Mutating a minibinder against a Nostocales anti-sigma factor antagonist

The starting design was a helical minibinder of 65 residues, and modelling could not place it reliably on its target, an anti-sigma factor antagonist from Nostocales. All structures and binding effects here are computed estimates that experiments would have to confirm.

Target sequence: MQAVVDYPKITVISPQGCLNATNALEFETNLTKALAKDGISILLVDLESVESIDSVGLMALVSALKLAQKLGKRFSLCSVSPSLKIIFELTQLDRVFEICERKPVFEAACLSMEEATTMAYA

Starting binder: PSVEELIEYAERELRRDPREAFMVLIDYLLNTEGEGDGEEDRRIVARALADFLDEYLEGRREAAQ

Predicted starting complex, target first:
């Protein structure tokens, strides 16, 4: 369920545990549904509670990124643990995804970008 | 299968089934991290994955034109 606050047009999804074949289909479906919503422009995936991820879980993220690009929406990850960071580095997906250190910093940066863009064009 | 054969397979599948193309390369990189064929083979597969992802993600823009 999307947060009640509509100002930033950001949706956050926070998966938990192991992202693998057992739950990756549901995870991918949740990402797809969030991206398809008309009111959002940014999807943030908070990985703080994710303990592990395999190729099936990684492909859910790649598929979401492709859909976000197709829809012209921003897709970002945050709170990537050291163990997951190794996985992203091994697959070079750390170069593909936008990765933010912490969710609150990312949300603040998104608001600043909107303000900066408006001012820069003024 | 050799890394060359794996990459050729993924390249053929990239247009037909990009999910399959990426999964076979990612599985290789994740499953060989402690038992890999060698550091060079892993670099080759990782480079191919990155190249195919760049093509796949940017191809959407070209198709839209």
């Amino acid at each position: 369920m999307q947060a009640v606050v509509d100002y930033p047009k950001i949706t956050v999804i926070s998966p938990q545990g192991c992202l693998n074949a057992t739950n990756a289909l549901e995870f991918e479906t949740n990402l797809t549904k969030a991206l398809a919503k008309d009111g959002i422009s940014i999807l943030l995936v908070d990985l703080e509670s994710v303990e592990s991820i395999d190729s099936v879980g990684l492909m859910a993220l790649v598929s979401a990124l492709k859909l976000a690009q197709k829809l012209g929406k921003r897709f970002s990850l945050c709170s990537v643990s050291p163990s997951l960071k190794i996985i992203f580095e091994l697959t070079q997906l750390d170069r593909v995804f936008e990765i933010c250190e912490r969710k609150p910093v990312f949300e603040a940066a998104c608001l600043s970008m909107e303000e900066a863009t408006t001012m820069a064009y003024a | 299968p050799s890394v060359e054969e794996l990459i050729e397979y993924a390249e053929r599948e990239l247009r037909r089934d990009p999910r399959e193309a990426f999964m076979v390369l990612i599985d290789y990189l994740l499953n060989t991290e402690g038992e890999g064929d060698g550091e060079e083979d892993r670099r080759i597969v990782a480079r191919a994955l990155a190249d195919f992802l760049d093509e796949y993600l940017e191809g959407r823009r070209e198709a839209a034109q």

The first variant was F22→M/A46→Q, in the binder's second and third helices, where neither original residue had a definable partner. Modelling placed it far above the starting design, and it became the running best. M22 lay against target M59, while Q46 rested on target Q92 and hydrogen bonded to the backbone of target L90. A flexible hydrophobic side chain and a new polar anchor may both have helped seat the helices.

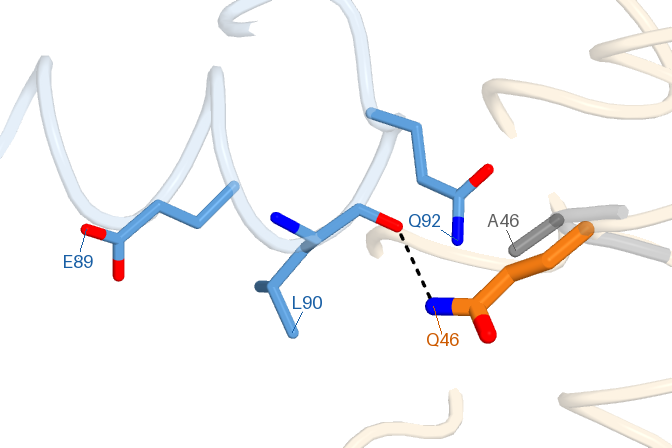
The A46→Q site with target E89, L90 and Q92, showing the old side chain in gray, the new one in orange and target residues in blue. Dashes in these pictures mark polar contacts in a single prediction; a bond that most other predictions lack is treated as absent in the text.

L30→V shortened a second-helix leucine that lay against target I87 and T91. Its predicted effect was to reduce binding relative to the running best. Valine only grazed target I87, L90 and T91, and binder L53 lost target L93. The shorter side chain probably could not reach far enough into this patch.

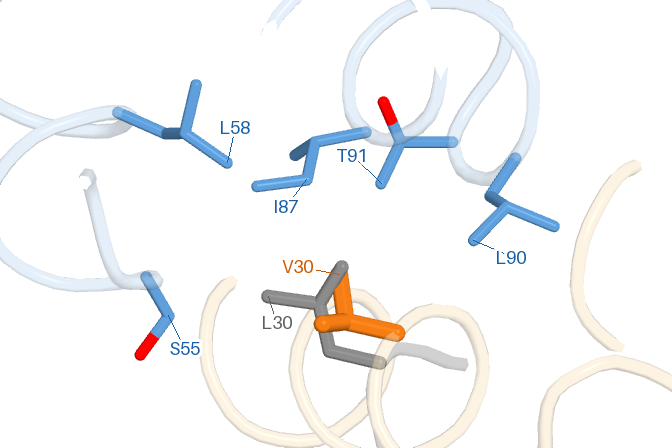
L30→V with target S55, L58, I87, L90 and T91.

Y56→H replaced a third-helix tyrosine that leaned on target V62 and K66, its backbone hydrogen bonding to the lysine. With histidine in place, the modelled binder fell far short of the running best. It still touched target K66 but lost V62 and the hydrogen bond, suggesting that a smaller, more polar ring covered this surface poorly.

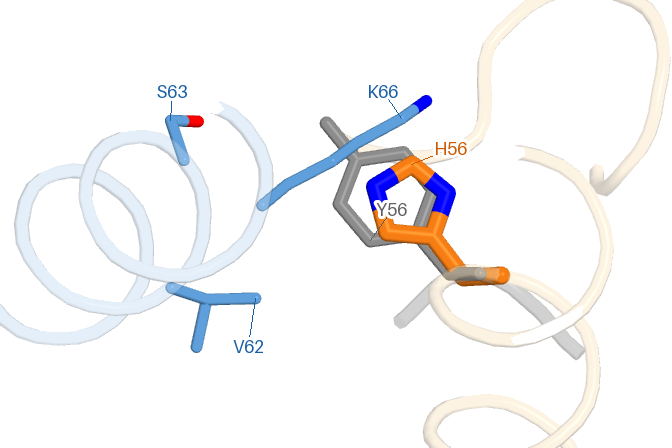
Y56→H with target V62, S63 and K66.

L30→F/L53→M/Y56→V changed the leucine on target I87 and T91, the leucine on target V62 and L93, and the tyrosine on target V62 and K66. Carrying these, the binder was severely impaired in predicted binding and had no reliable placement. Crowding at position 30 and loss of the ring at 56 were plausible causes, but the mutations could not be separated.

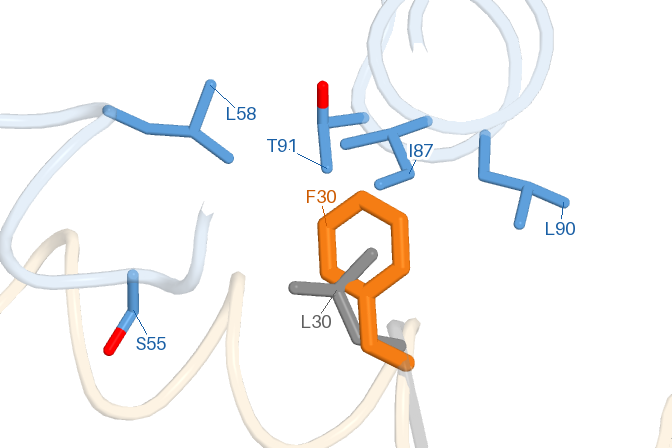
L30→F with target S55, L58, I87, L90 and T91, the variant superposed on the earlier design's pose.

Q46→E swapped amide for carboxylate in the residue that touched target Q92 and bonded to the backbone of target L90. The computed consequence was a large loss in binding. Glutamate stayed on Q92, but the hydrogen bond vanished. Glutamine had probably donated it to a backbone carbonyl, which a charged carboxylate cannot do, and nearby target E89 may have added repulsion.

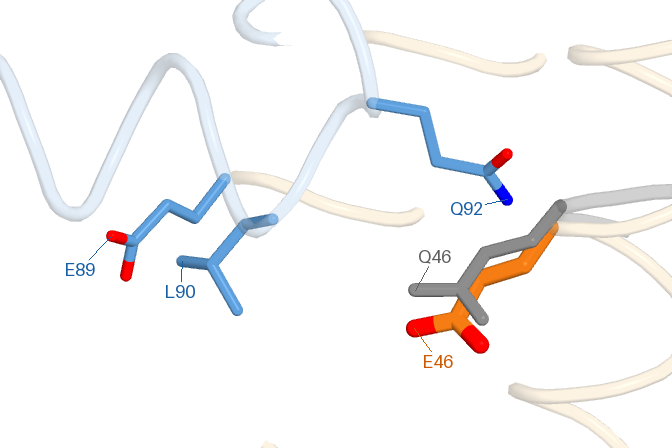
Q46→E with target E89, L90 and Q92.

I26→V/D27→N/Y56→Q altered an isoleucine on target S55 and M59, an aspartate hydrogen bonded to target S55, and again the tyrosine on target V62 and K66. The prediction put it far below the running best, with no dependable binding arrangement. Less hydrophobic bulk at 26 and 56, or the lost charge at 27, could have been responsible.

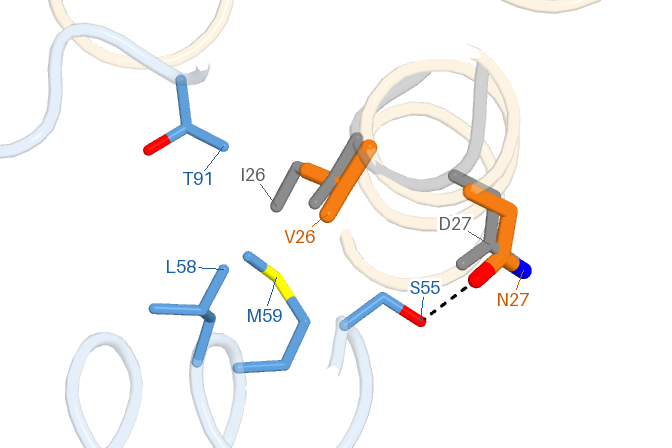
I26→V and D27→N with target S55, L58, M59 and T91.

M23→L/L57→D changed a methionine spanning target S55, V56 and M59 and a third-helix leucine on target L65 and K66. Together they sharply reduced predicted binding. L23 kept the methionine's partners, but D57 merely brushed target Q69, and binder L53 and Y56 both came off target V62. That pointed to the aspartate, a short charged group ill suited to a greasy surface, although it was not tested alone.

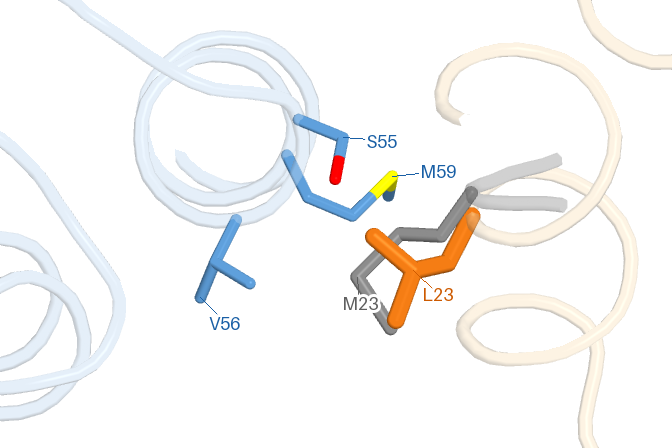
M23→L with target S55, V56 and M59.

M23→V changed only that methionine on target S55, V56 and M59. With valine there, the binder was predicted to outbind the running best, and the mutation was carried forward. V23 touched just target M59, while binder L49 lost target T91 and binder L53 lost target L93. These contacts did not explain the gain.

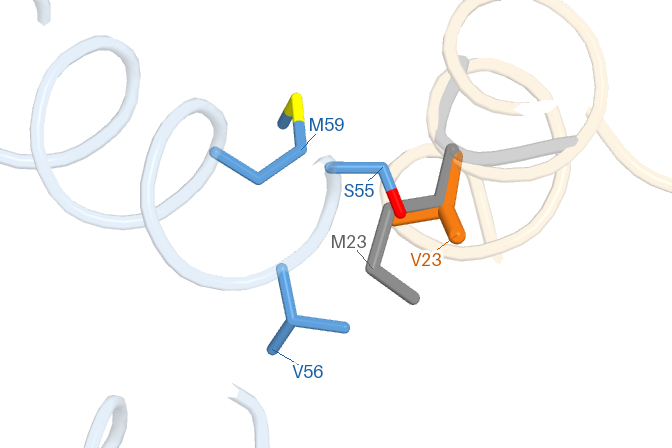
M23→V with target S55, V56 and M59.

I26→P/L29→M/L30→V involved second-helix residues that had touched, respectively, target S55 and M59, target T91, and target D54, I87 and T91. Carrying them, the binder was greatly impaired in modelled binding and could not be positioned with confidence. Proline lacks the backbone NH that a helix needs and may have distorted this one, and valine at 30 had already fared poorly alone.

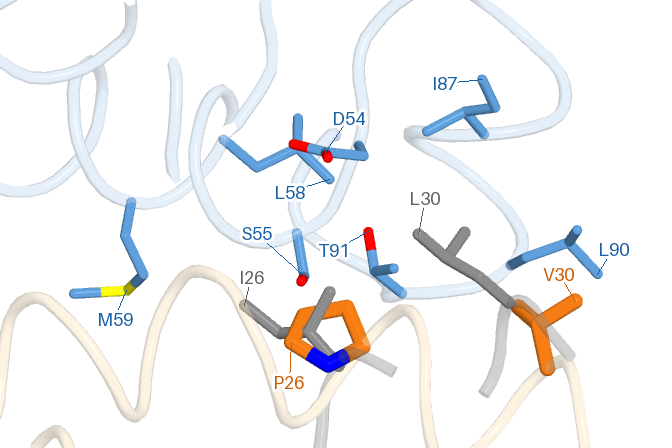
I26→P and L30→V with target D54, S55, L58, M59, I87, L90 and T91, the variant superposed on the earlier design's pose.

In R19→K/I26→M/E62→D, the second-helix arginine had formed a salt bridge with target E28, lain on target M59 and hydrogen bonded to target S63. The isoleucine had touched target S55 and M59, and the loop glutamate had no lasting partner. The computed result was a gain, making this the running best. K19 preserved the arginine's interactions and D62 stayed clear of the target. M26 kept target S55 and exchanged M59 for L58, T91 and L93. Binder L49 and L53 regained target T91 and L93 respectively, and binder Y56 reached target M59. A longer, flexible side chain filling the space at 26 was the likeliest explanation, though no variant isolated it.

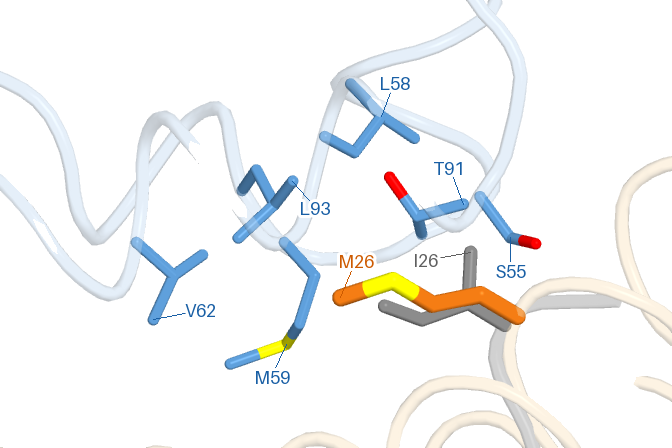
I26→M with target S55, L58, M59, V62, T91 and L93.

E8→A/E20→A/V23→I replaced glutamates in the first and second helices that made no steady target contact, along with the valine on target M59. Modelling placed it about level with the running best, and it was not kept. The alanines also stayed off the target. I23 added target S55 and V56, and target M59 gained binder M26 but lost binder Y56, apparently an even trade.

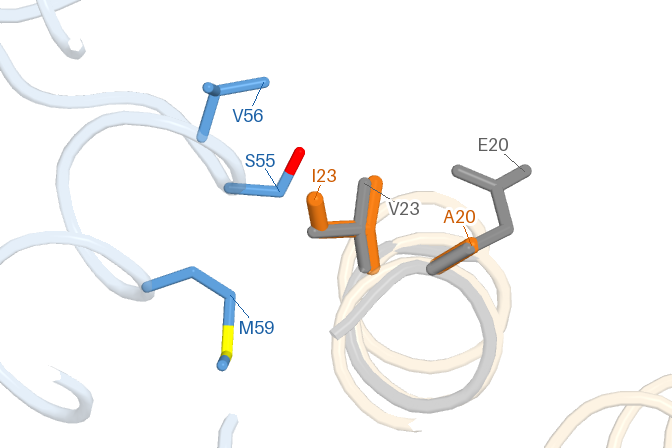
V23→I and E20→A with target S55, V56 and M59.

D27→T/L30→M/Q46→S changed the aspartate bonded to target S55, the leucine on target D54, S55, I87 and T91, and the glutamine on target L90 and Q92. The effect was a steep drop in predicted binding. T27 and M30 kept their predecessors' partners, whereas S46 hydrogen bonded to target Q92 and no longer to the L90 backbone. Losing that backbone bond echoed Q46→E and may have been the cause, though the other mutations could have contributed.

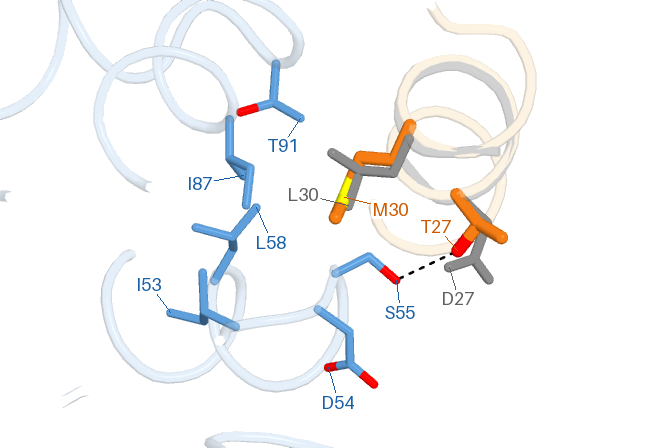
L30→M and D27→T with target I53, D54, S55, L58, I87 and T91.

K19→H/M26→S/A50→H replaced the lysine on target E28, M59 and S63, the methionine among target S55, L58, T91 and L93, and a third-helix alanine against target Q92. With these in place, the binder was expected to underperform the running best by a wide margin. H19 stayed on target M59 and bonded to its backbone, but lost the salt bridge and the bond to S63. S26 only skimmed the target, and H50 hardly met target Q92. The lost charge pair and the vacated hydrophobic space probably both mattered.

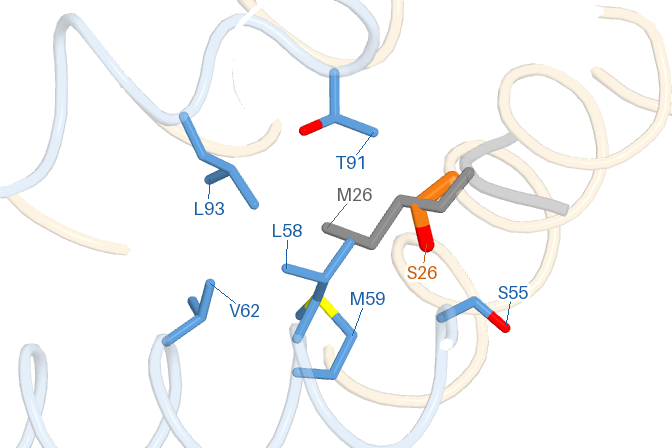
M26→S with target S55, L58, M59, V62, T91 and L93.

V23→I/D37→E revisited the valine on target M59, together with a third-helix aspartate that had no regular partner. Carrying both, the binder was essentially unchanged in predicted binding, so the running best stood. E37 made no lasting contact, I23 again added target S55 and V56, and binder L53 picked up target V96. Extra contact from position 23 once more seemed to bring no net benefit.

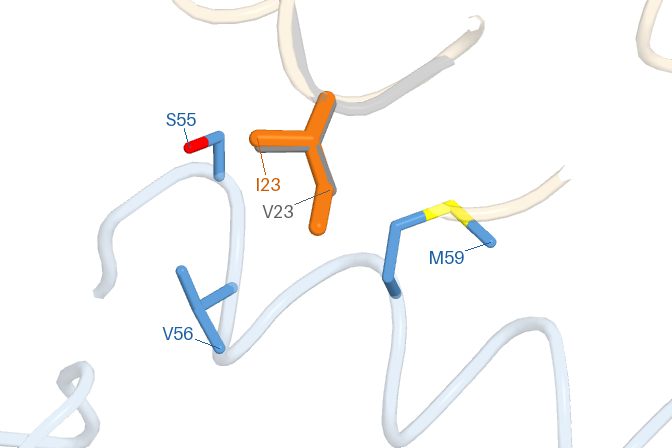
V23→I with target S55, V56 and M59.

D27→E/L49→M/L53→D altered the aspartate bonded to target S55 and third-helix leucines lying on target T91 and on target V62, Q92 and L93, respectively. The predicted consequence was a large loss, with no settled position on the target. Burying a carboxylate at 53 against hydrophobic side chains would be costly, making that the main suspect, though not a proven one.

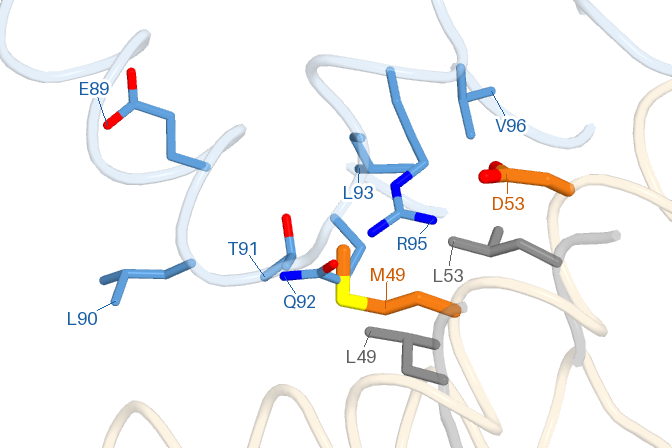
L53→D and L49→M with target E89, L90, T91, Q92, L93, R95 and V96, the variant superposed on the earlier design's pose.

A50→S added a hydroxyl to the alanine against target Q92. Modelling put it roughly level with the running best, and it was not adopted. Serine traded that contact for a hydrogen bond to target R95, which may have been worth little where water competes for the same groups.

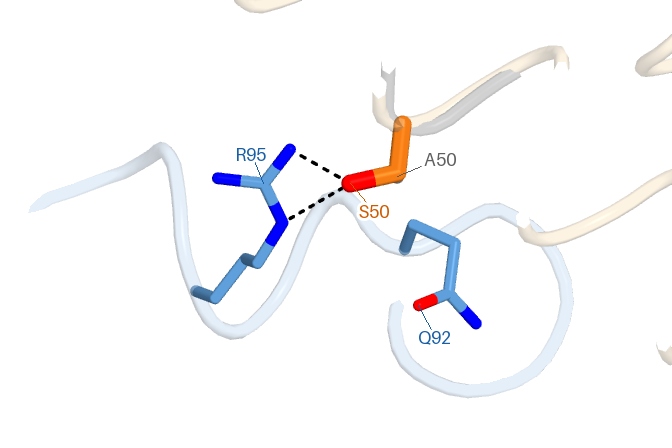
A50→S with target Q92 and R95.

The best design overall carried R19→K/F22→M/M23→V/I26→M/A46→Q/E62→D. It had a confidently modelled interface and was predicted to bind far better than the start.

Final binder: PSVEELIEYAERELRRDPKEAMVVLMDYLLNTEGEGDGEEDRRIVQRALADFLDEYLEGRRDAAQ

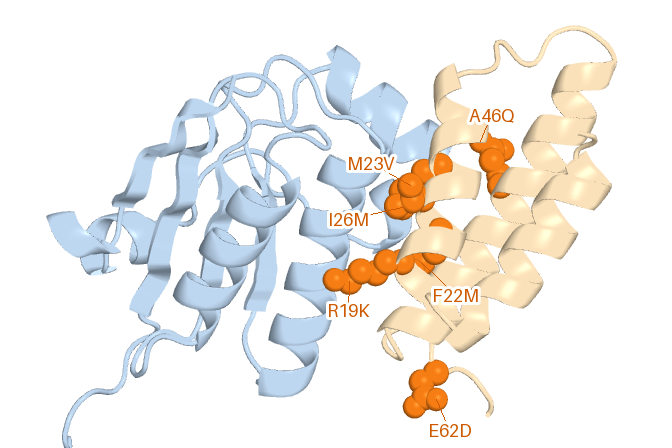
The whole final complex, with the target pale blue, the binder pale orange and side chains that differ from the start as orange spheres.

For this target, the predictions favored hydrophobic side chains of suitable reach on the binder's second and third helices. On the second, M22 and V23 covered target M59, with isoleucine also tolerated at 23. M26 reached target L58, T91 and L93, and position 30 did better with leucine than valine against target I87 and T91. On the third, L49 and L53 lay over target T91, V62 and L93, while the large ring of Y56 and the leucine at 57 covered the stretch from target V62 to K66.

Around that core, the favored designs had a long positive side chain at binder 19 for target E28, aspartate at 27 bonding to target S55, a small residue at 50, and glutamine at 46 for the backbone of target L90. The clearest things to avoid, each tested alone, were glutamate at 46, histidine at 56 and valine at 30. Combined mutations argued less directly against acids at 53 or 57 and proline or serine at 26. Added contacts at 23 and a new hydrogen bond at 50 brought no predicted gain.